YieP is a putative helix-turn-helix transcriptional regulator from Alphaproteobacteria, and this sequence may be just one domain of it. The site was mostly helical, mixing arginines with hydrophobic side chains, and the binder was a 118-residue nanobody.

Target: MKSREHHEQDRSLRIHQSVARQLGIAILSGEYLPGHVLGGEIGASEALRVSRTAYREGIRLLTAKGLLESRPKAGTHVTPRSRWNMLDPDLLAWMFLSGRPDPRFVRELFELRGLIEPPAAAMAAARRTDDHVRQLRAALDIMREEGLATAEGRAADQRFHSTILEAADNELLASLSSSVGSAVTWTTRFKQERSIDPRPSFADHLAVFDGIAAADPVRARAAMEELLRLALEDMGITGEPEAGAANASPNPGA

Starting nanobody: EVQLVESGGGLVQPGGSLRLSCAASDYISRFERMGWYRQAPGKGREFVAAILLLGVTLYADSVKGRFTISRDNSKNTVYLQMNSLRAEDTAVYYCAAIDLDNVDDTYWGQGTQVTVSS

The predicted pose of the binder on its target:
Amino acid sequence: MKSREHHEQDRSLRIHQSVARQLGIAILSGEYLPGHVLGGEIGASEALRVSRTAYREGIRLLTAKGLLESRPKAGTHVTPRSRWNMLDPDLLAWMFLSGRPDPRFVRELFELRGLIEPPAAAMAAARRTDDHVRQLRAALDIMREEGLATAEGRAADQRFHSTILEAADNELLASLSSSVGSAVTWTTRFKQERSIDPRPSFADHLAVFDGIAAADPVRARAAMEELLRLALEDMGITGEPEAGAANASPNPGA
Amino acid sequence: EVQLVESGGGLVQPGGSLRLSCAASDYISRFERMGWYRQAPGKGREFVAAILLLGVTLYADSVKGRFTISRDNSKNTVYLQMNSLRAEDTAVYYCAAIDLDNVDDTYWGQGTQVTVSS
Repeated sequence: MKSREHHEQDRSLRIHQSVARQLGIAILSGEYLPGHVLGGEIGASEALRVSRTAYREGIRLLTAKGLLESRPKAGTHVTPRSRWNMLDPDLLAWMFLSGRPDPRFVRELFELRGLIEPPAAAMAAARRTDDHVRQLRAALDIMREEGLATAEGRAADQRFHSTILEAADNELLASLSSSVGSAVTWTTRFKQERSIDPRPSFADHLAVFDGIAAADPVRARAAMEELLRLALEDMGITGEPEAGAANASPNPGA
Repeated sequence: EVQLVESGGGLVQPGGSLRLSCAASDYISRFERMGWYRQAPGKGREFVAAILLLGVTLYADSVKGRFTISRDNSKNTVYLQMNSLRAEDTAVYYCAAIDLDNVDDTYWGQGTQVTVSS
């Protein structure tokens, strides 16, 4: 098999596709603070060792996500944090890919999940179809077999939560499934980074499933509330904002 | 199956320096991100430093200005130069790598002990 040559070609294509991701991580990590002005297109593309076209596409994508704004004579700058599309699944991913997500952001993410997912679980218990129940069971089986230390287990965890939102039979709730799914994936992955042997969460998910399968909205809601409470505890985020985090921005600059 | 092997840990006095190395069993150009985490006794594993594929470096606030991450692609090795070491830097240091093709998975090394004491 010629995997080395094929791997090199695929990697080159992914580097071009990843320009937005790497710049986005730099922004969300605070390496490029709000107000930071990106260098000229030629200099920046050379410094990043990417084509001018790939760099330009990355800038366009980040602008569409609200992270960048072009000024007529001053080039492109990082926008204030208030303009960032914080529920964008990619921004959620990049926050965690920085390796040091802001603890305030993590707490606020779980507050949002606590407003959405327990009521959605109650609605799912009342409105789900047999097909939804089968999908939830299939996701649980994969989570049990593969575990959350694997990408396949985390993808099944994401599908479990997304299916609950779909089974709630509310188009607006369903529209949040990609954002909630990204949050599930990346908070679970963050727990893996912090602990070699994290607390098992399968029983928490089974309790939610049991409430939905039994068509018991009160039980399903309570189980999801407990799942989220324990998941936040597992993050190890407590107390005061991180030293040097939110109010210590801006970054000294590149 | 990628293997990461750390070396360079040891006992050092406060204010001293150490250089950690992480040798990968594959080309490090395959990784979106390589870096270091550390775990002190009784605490969770925390981020220390990372270098992204295209060269952006990231540091935890607690080590910024004292630690420098670098890499040598020809040796498939990432380094962590640790200067002005403090007692609170005492921990097991783990090398970590994230595959370019699957950014939601992490490869981990077995760890190397760094102890800062007088």

Every structure and change in binding described here was predicted, not measured. Numbering runs sequentially along each chain, rather than by an antibody scheme.

At the outset, the nanobody's CDR1 and CDR2 lay against the target helix bearing R21, Q22 and I25. CDR3 reached target R14, R154, W186 and R189, while the framework met target R100 and E193. Each trial was built on the best design so far, the parent sequence.

## Trial 1: position 101

The D101→W substitution was predicted to be neutral for affinity. In CDR3, D101 had formed a salt bridge with target R14; tryptophan instead packed against target R11 and R14 in a shifted pose. The added packing may have offset the lost charge pair. The parent sequence stayed.

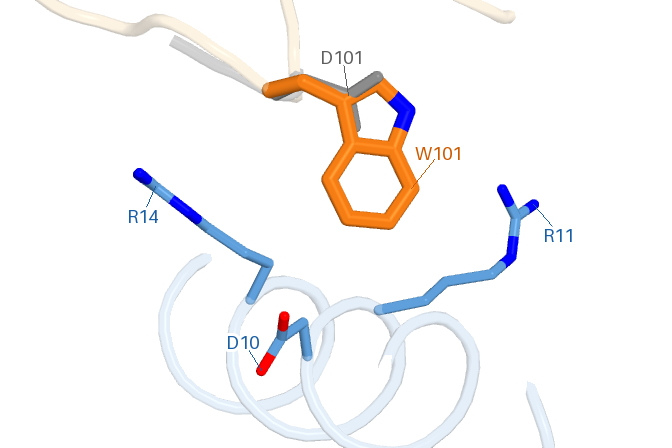
D101→W near target R11 and R14, with the old binder laid onto the new pose (old side chain gray, new one orange, target residues blue). Only one of the repeated predictions is pictured each time, with dashes for its possible hydrogen bonds; some don't hold up in repeat predictions, and the text doesn't count them.

## Trial 2: position 59

Compared with the parent sequence, the binder carrying Y59→K showed no change in predicted affinity. The backbone of this CDR2 residue had hydrogen-bonded to target R100, which the lysine only grazed as the pose moved. That bond seemed dispensable.

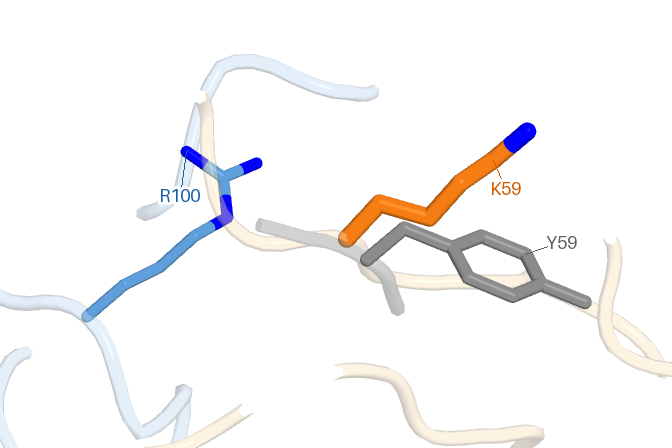
Y59→K with target R100.

## Trial 3: positions 32 and 104

The modelled grip of the E32→D + D104→S variant neither tightened nor loosened. The shorter CDR1 acid kept its salt bridge to target R21 but left Q22. Serine in CDR3 retained a backbone bond to target R154 while giving up W186 and R189. New packing by binder L100 may have compensated.

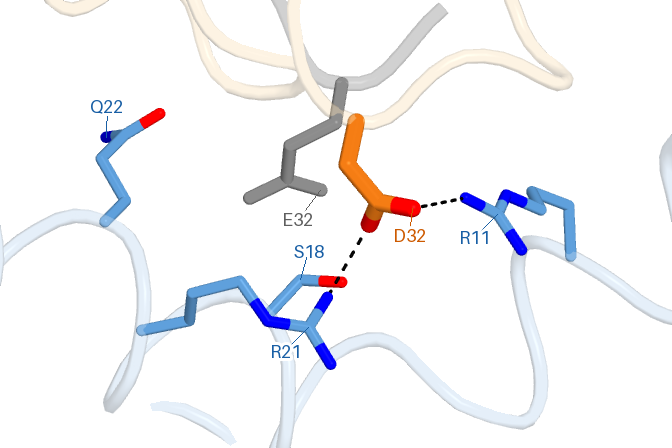
E32→D among target S18, R21 and Q22.

## Trial 4: position 105

In terms of predicted binding, D105→P was a step backward. Proline removed CDR3's salt bridge to target R154 and made no lasting contact of its own. Its ring also restricts the backbone, which may explain why binder V103 and D104 lost their backbone bonds to target R189.

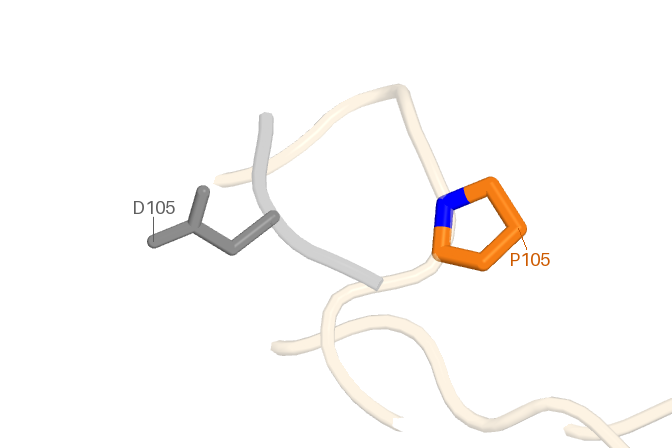
D105→P, with the old binder laid onto the new pose and no target residue near enough to draw.

## Trial 5: position 53

With L53→H in place, computed binding stayed level. The CDR2 leucine had only brushed target Q22, and histidine lay just as lightly against S18 and Q22, so there was apparently little to lose.

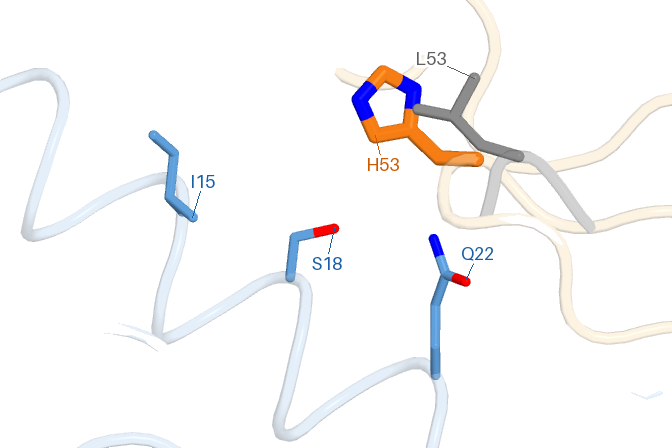
L53→H near target I15, S18 and Q22.

## Trial 6: positions 58 and 103

The L58→H + V103→Y binder was predicted to bind far more weakly than the parent sequence. In CDR2, histidine gave up leucine's packing on target S98. In CDR3, tyrosine kept valine's contacts with target W186 and R189 but lost L97. Both changes put polar rings in place of aliphatic side chains, and either could have been responsible.

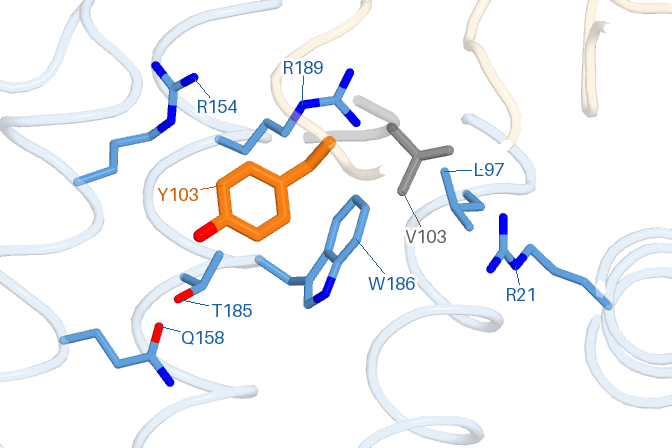
V103→Y among target L97, W186 and R189.

## Trial 7: positions 33 and 100

The R33→F + L100→Y substitutions reduced predicted affinity. The CDR1 arginine had hydrogen-bonded to the backbone of target L97, which a phenyl ring cannot do. Tyrosine in CDR3 engaged target R11, R14 and R21, where leucine had hardly made contact, yet the pair still fell short.

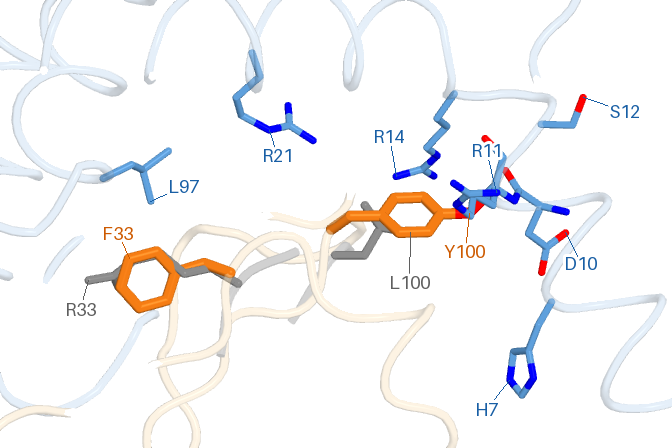
R33→F + L100→Y with target R11, R14, R21 and L97.

## Trial 8: positions 58 and 106

Relative to the parent sequence, L58→H + T106→Q brought a loss of predicted affinity. Glutamine in CDR3 preserved threonine's hydrogen bond to target R189 and added one to E193, but histidine again failed to settle against target S98. Its presence in both this trial and trial 6 cast suspicion on it, though it was never tested alone.

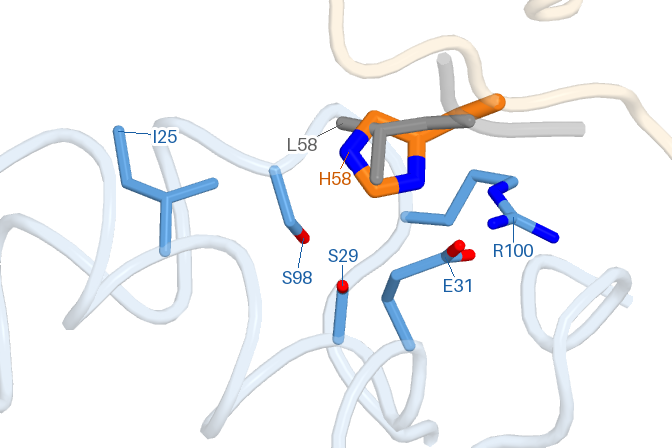
L58→H near target I25, S29, E31 and S98.

## Trial 9: positions 56 and 100

The modelled grip of the V56→I + L100→V variant tightened. In CDR2, valine had only skimmed target A26 and E31, whereas the longer isoleucine packed on Q22, L23, A26 and Y32. Position 100 remained loosely engaged. Better filling of a largely nonpolar patch was a plausible cause, although the pose also shifted and neither mutation was isolated. This became the parent sequence.

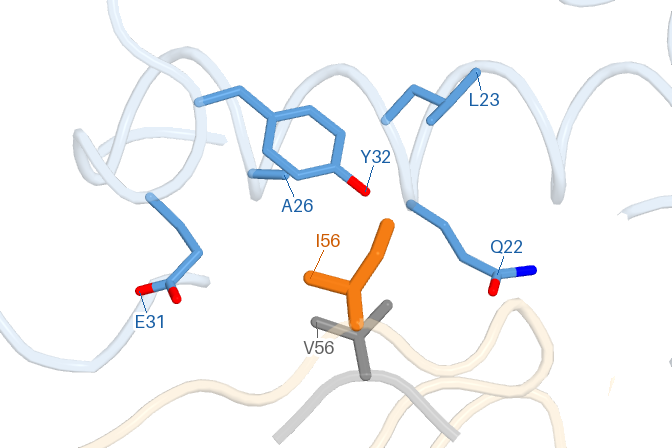
V56→I among target Q22, L23, A26 and Y32.

## Trial 10: position 59

For predicted binding, Y59→R was neither a gain nor a loss. The backbone bond to target R100 disappeared, and arginine found no stable partner. As with lysine earlier, the position appeared to contribute little, and tyrosine was kept.

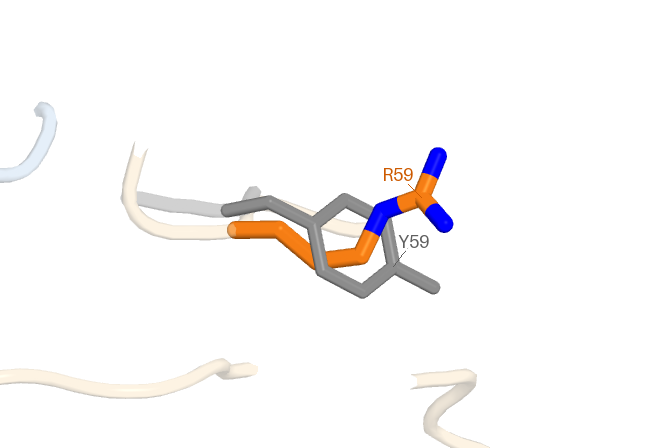
Y59→R, with no target residue near enough to draw.

## Trial 11: positions 52 and 58

With L52→I + L58→Q in place, computed binding fell sharply. Isoleucine still packed on target Q22. Glutamine exchanged leucine's contact with target I25 for a hydrogen bond to S29 and packing on E31, and the pose moved. Losing hydrophobic contact at 58 would fit the histidine results, but altered branching at 52 may also have hurt.

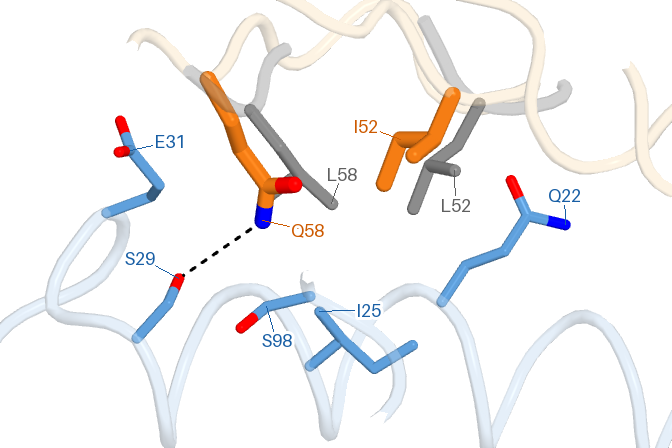
L52→I + L58→Q with target Q22, I25, S29 and E31.

## Trial 12: positions 33 and 100

The R33→A + V100→L binder was expected to bind more weakly than the parent sequence. The restored leucine packed on target R21 and I25 in a shifted pose, while alanine lost the bond to the target's L97 backbone. That bond had also vanished in trial 7, suggesting that it mattered, though position 100 changed both times.

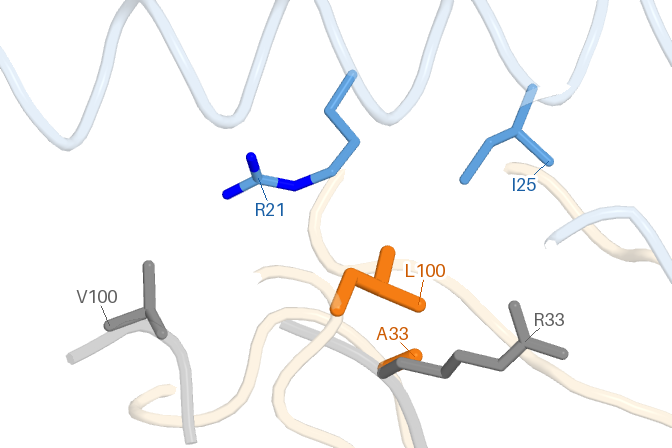
R33→A + V100→L near target R21 and I25, with the old binder laid onto the new pose.

## Trial 13: positions 54 and 103

The L54→W + V103→D substitutions lowered predicted affinity. The bulky CDR2 tryptophan kept its hold on target Q22 but traded V19, L23 and Y55 for S18, L48 and V50. Aspartate gained a backbone bond to target R189, lost valine's packing on R21 and formed no salt bridge. Either excess bulk or misplaced charge could have accounted for the result.

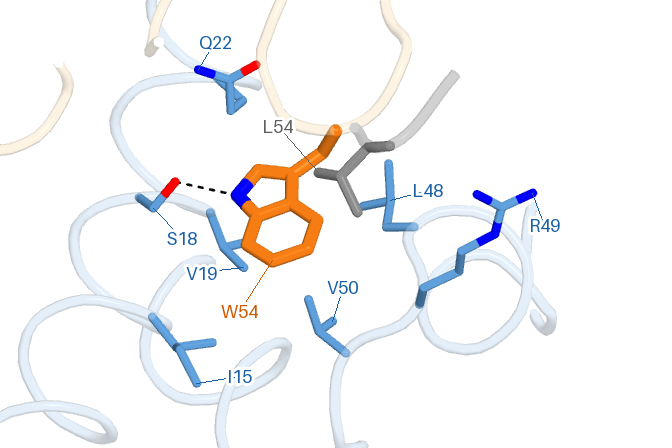
L54→W among target S18, V19, Q22, L48 and V50.

## Trial 14: position 103

Compared with the parent sequence, the binder carrying V103→I showed a gain in predicted affinity. Isoleucine kept the packing on target R21, reached W186 and made a backbone bond to R189. Nearby, binder T106 gained hydrogen bonds to target R189 and E193. One extra carbon seemed to seat CDR3 better, and the mutation was carried forward.

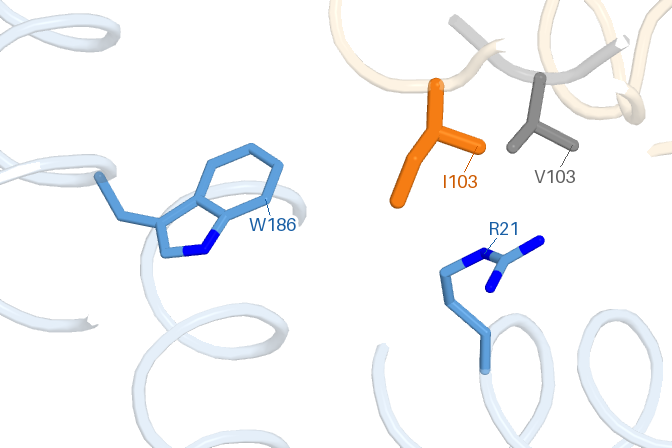
V103→I with target R21 and W186.

## Trial 15: positions 29 and 104

The modelled grip of the S29→D + D104→Y variant tightened. The CDR1 serine had lacked a stable partner; aspartate formed salt bridges with target R11 and R14 and a hydrogen bond to H7. Tyrosine retained the backbone bond to target R154 and added packing on T185 and W186. Both changes suited their surroundings, so the credit could not be divided. Both entered the parent sequence.

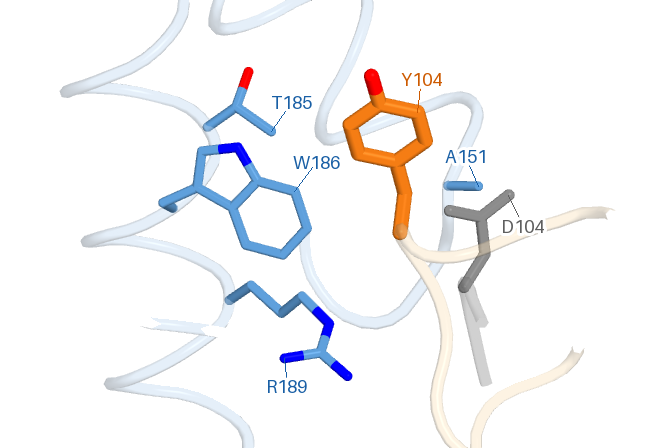
D104→Y among target T185, W186 and R189.

## Trial 16: positions 27 and 30

In terms of predicted binding, Y27→R + R30→I was on a par with the parent sequence. At 27, arginine kept the packing on target H7, left M1 and brought positive charge close to R11. Position 30 only brushed target R14 either way. A regained salt bridge from binder D101 to target R14 may have balanced any repulsion. Neither mutation was kept.

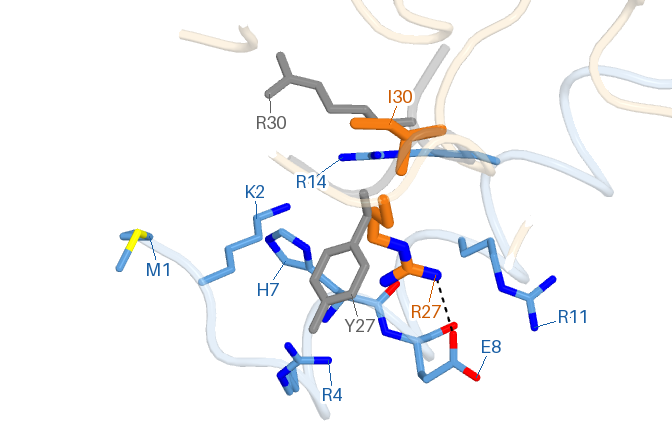
Y27→R + R30→I near target M1, H7, R11 and R14.

## Trial 17: positions 30 and 52

With R30→D + L52→S in place, computed binding fell. Aspartate gained a salt bridge to target R14. Serine hydrogen-bonded to target Q22 but lost leucine's packing on I25, and binder E32 lost its bonds to Q22. The new polar contacts apparently did not repay those losses.

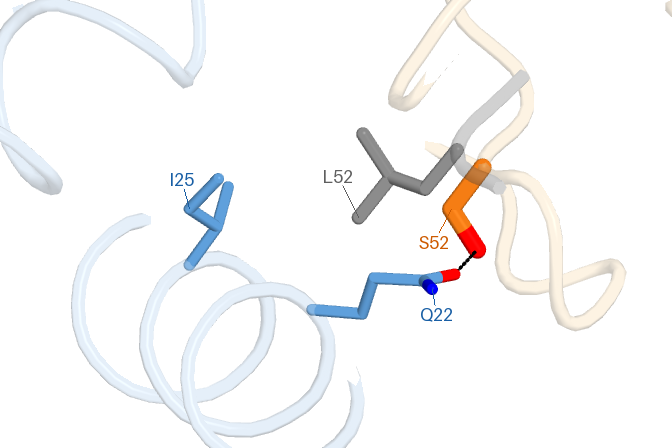
L52→S with target Q22 and I25.

## What the target favored

The best design came from trial 15 and carried S29→D + V56→I + L100→V + V103→I + D104→Y. It was predicted to bind far better than the starting nanobody, with a confidently modelled interface.

Final nanobody: EVQLVESGGGLVQPGGSLRLSCAASDYIDRFERMGWYRQAPGKGREFVAAILLLGITLYADSVKGRFTISRDNSKNTVYLQMNSLRAEDTAVYYCAAIDVDNIYDTYWGQGTQVTVSS

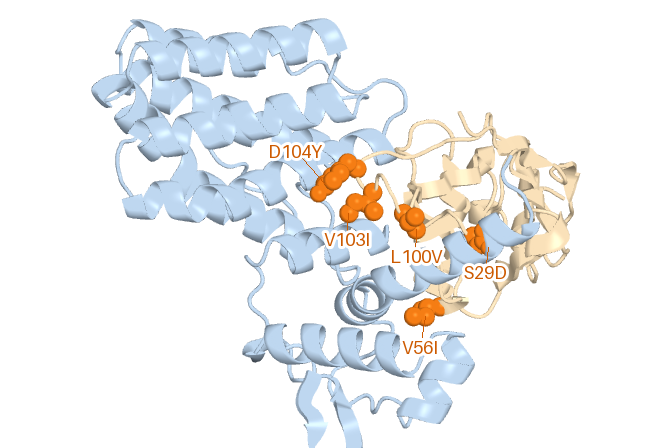
The final complex, with the target pale blue, the binder pale orange and the side chains that differ from the start as orange spheres.

The predictions favored acids facing the target's arginines: binder D29 at R11 and R14, binder E32 at R21, and binder D105 at R154. They also favored keeping binder R33, which bonded to the target's L97 backbone and paired with E193. Framework Y37, R45 and W108 gathered around that same glutamate.

Elsewhere, the models preferred hydrophobic fit. Binder L52, L54, I56 and L58 supplied aliphatic packing on and beside the target's Q22 helix. At target W186, isoleucine at binder position 103 was the only gain traced to a single mutation, and the tyrosine beside it at 104 added an aromatic surface. Binder positions 53, 59 and 101 tolerated the substitutions tried.

The predictions argued against proline at binder position 105. More tentatively, since these changes came in pairs, they disfavored removing the arginine at 33, polar residues at 52 or 58, tryptophan at 54, and tyrosine or aspartate at 103.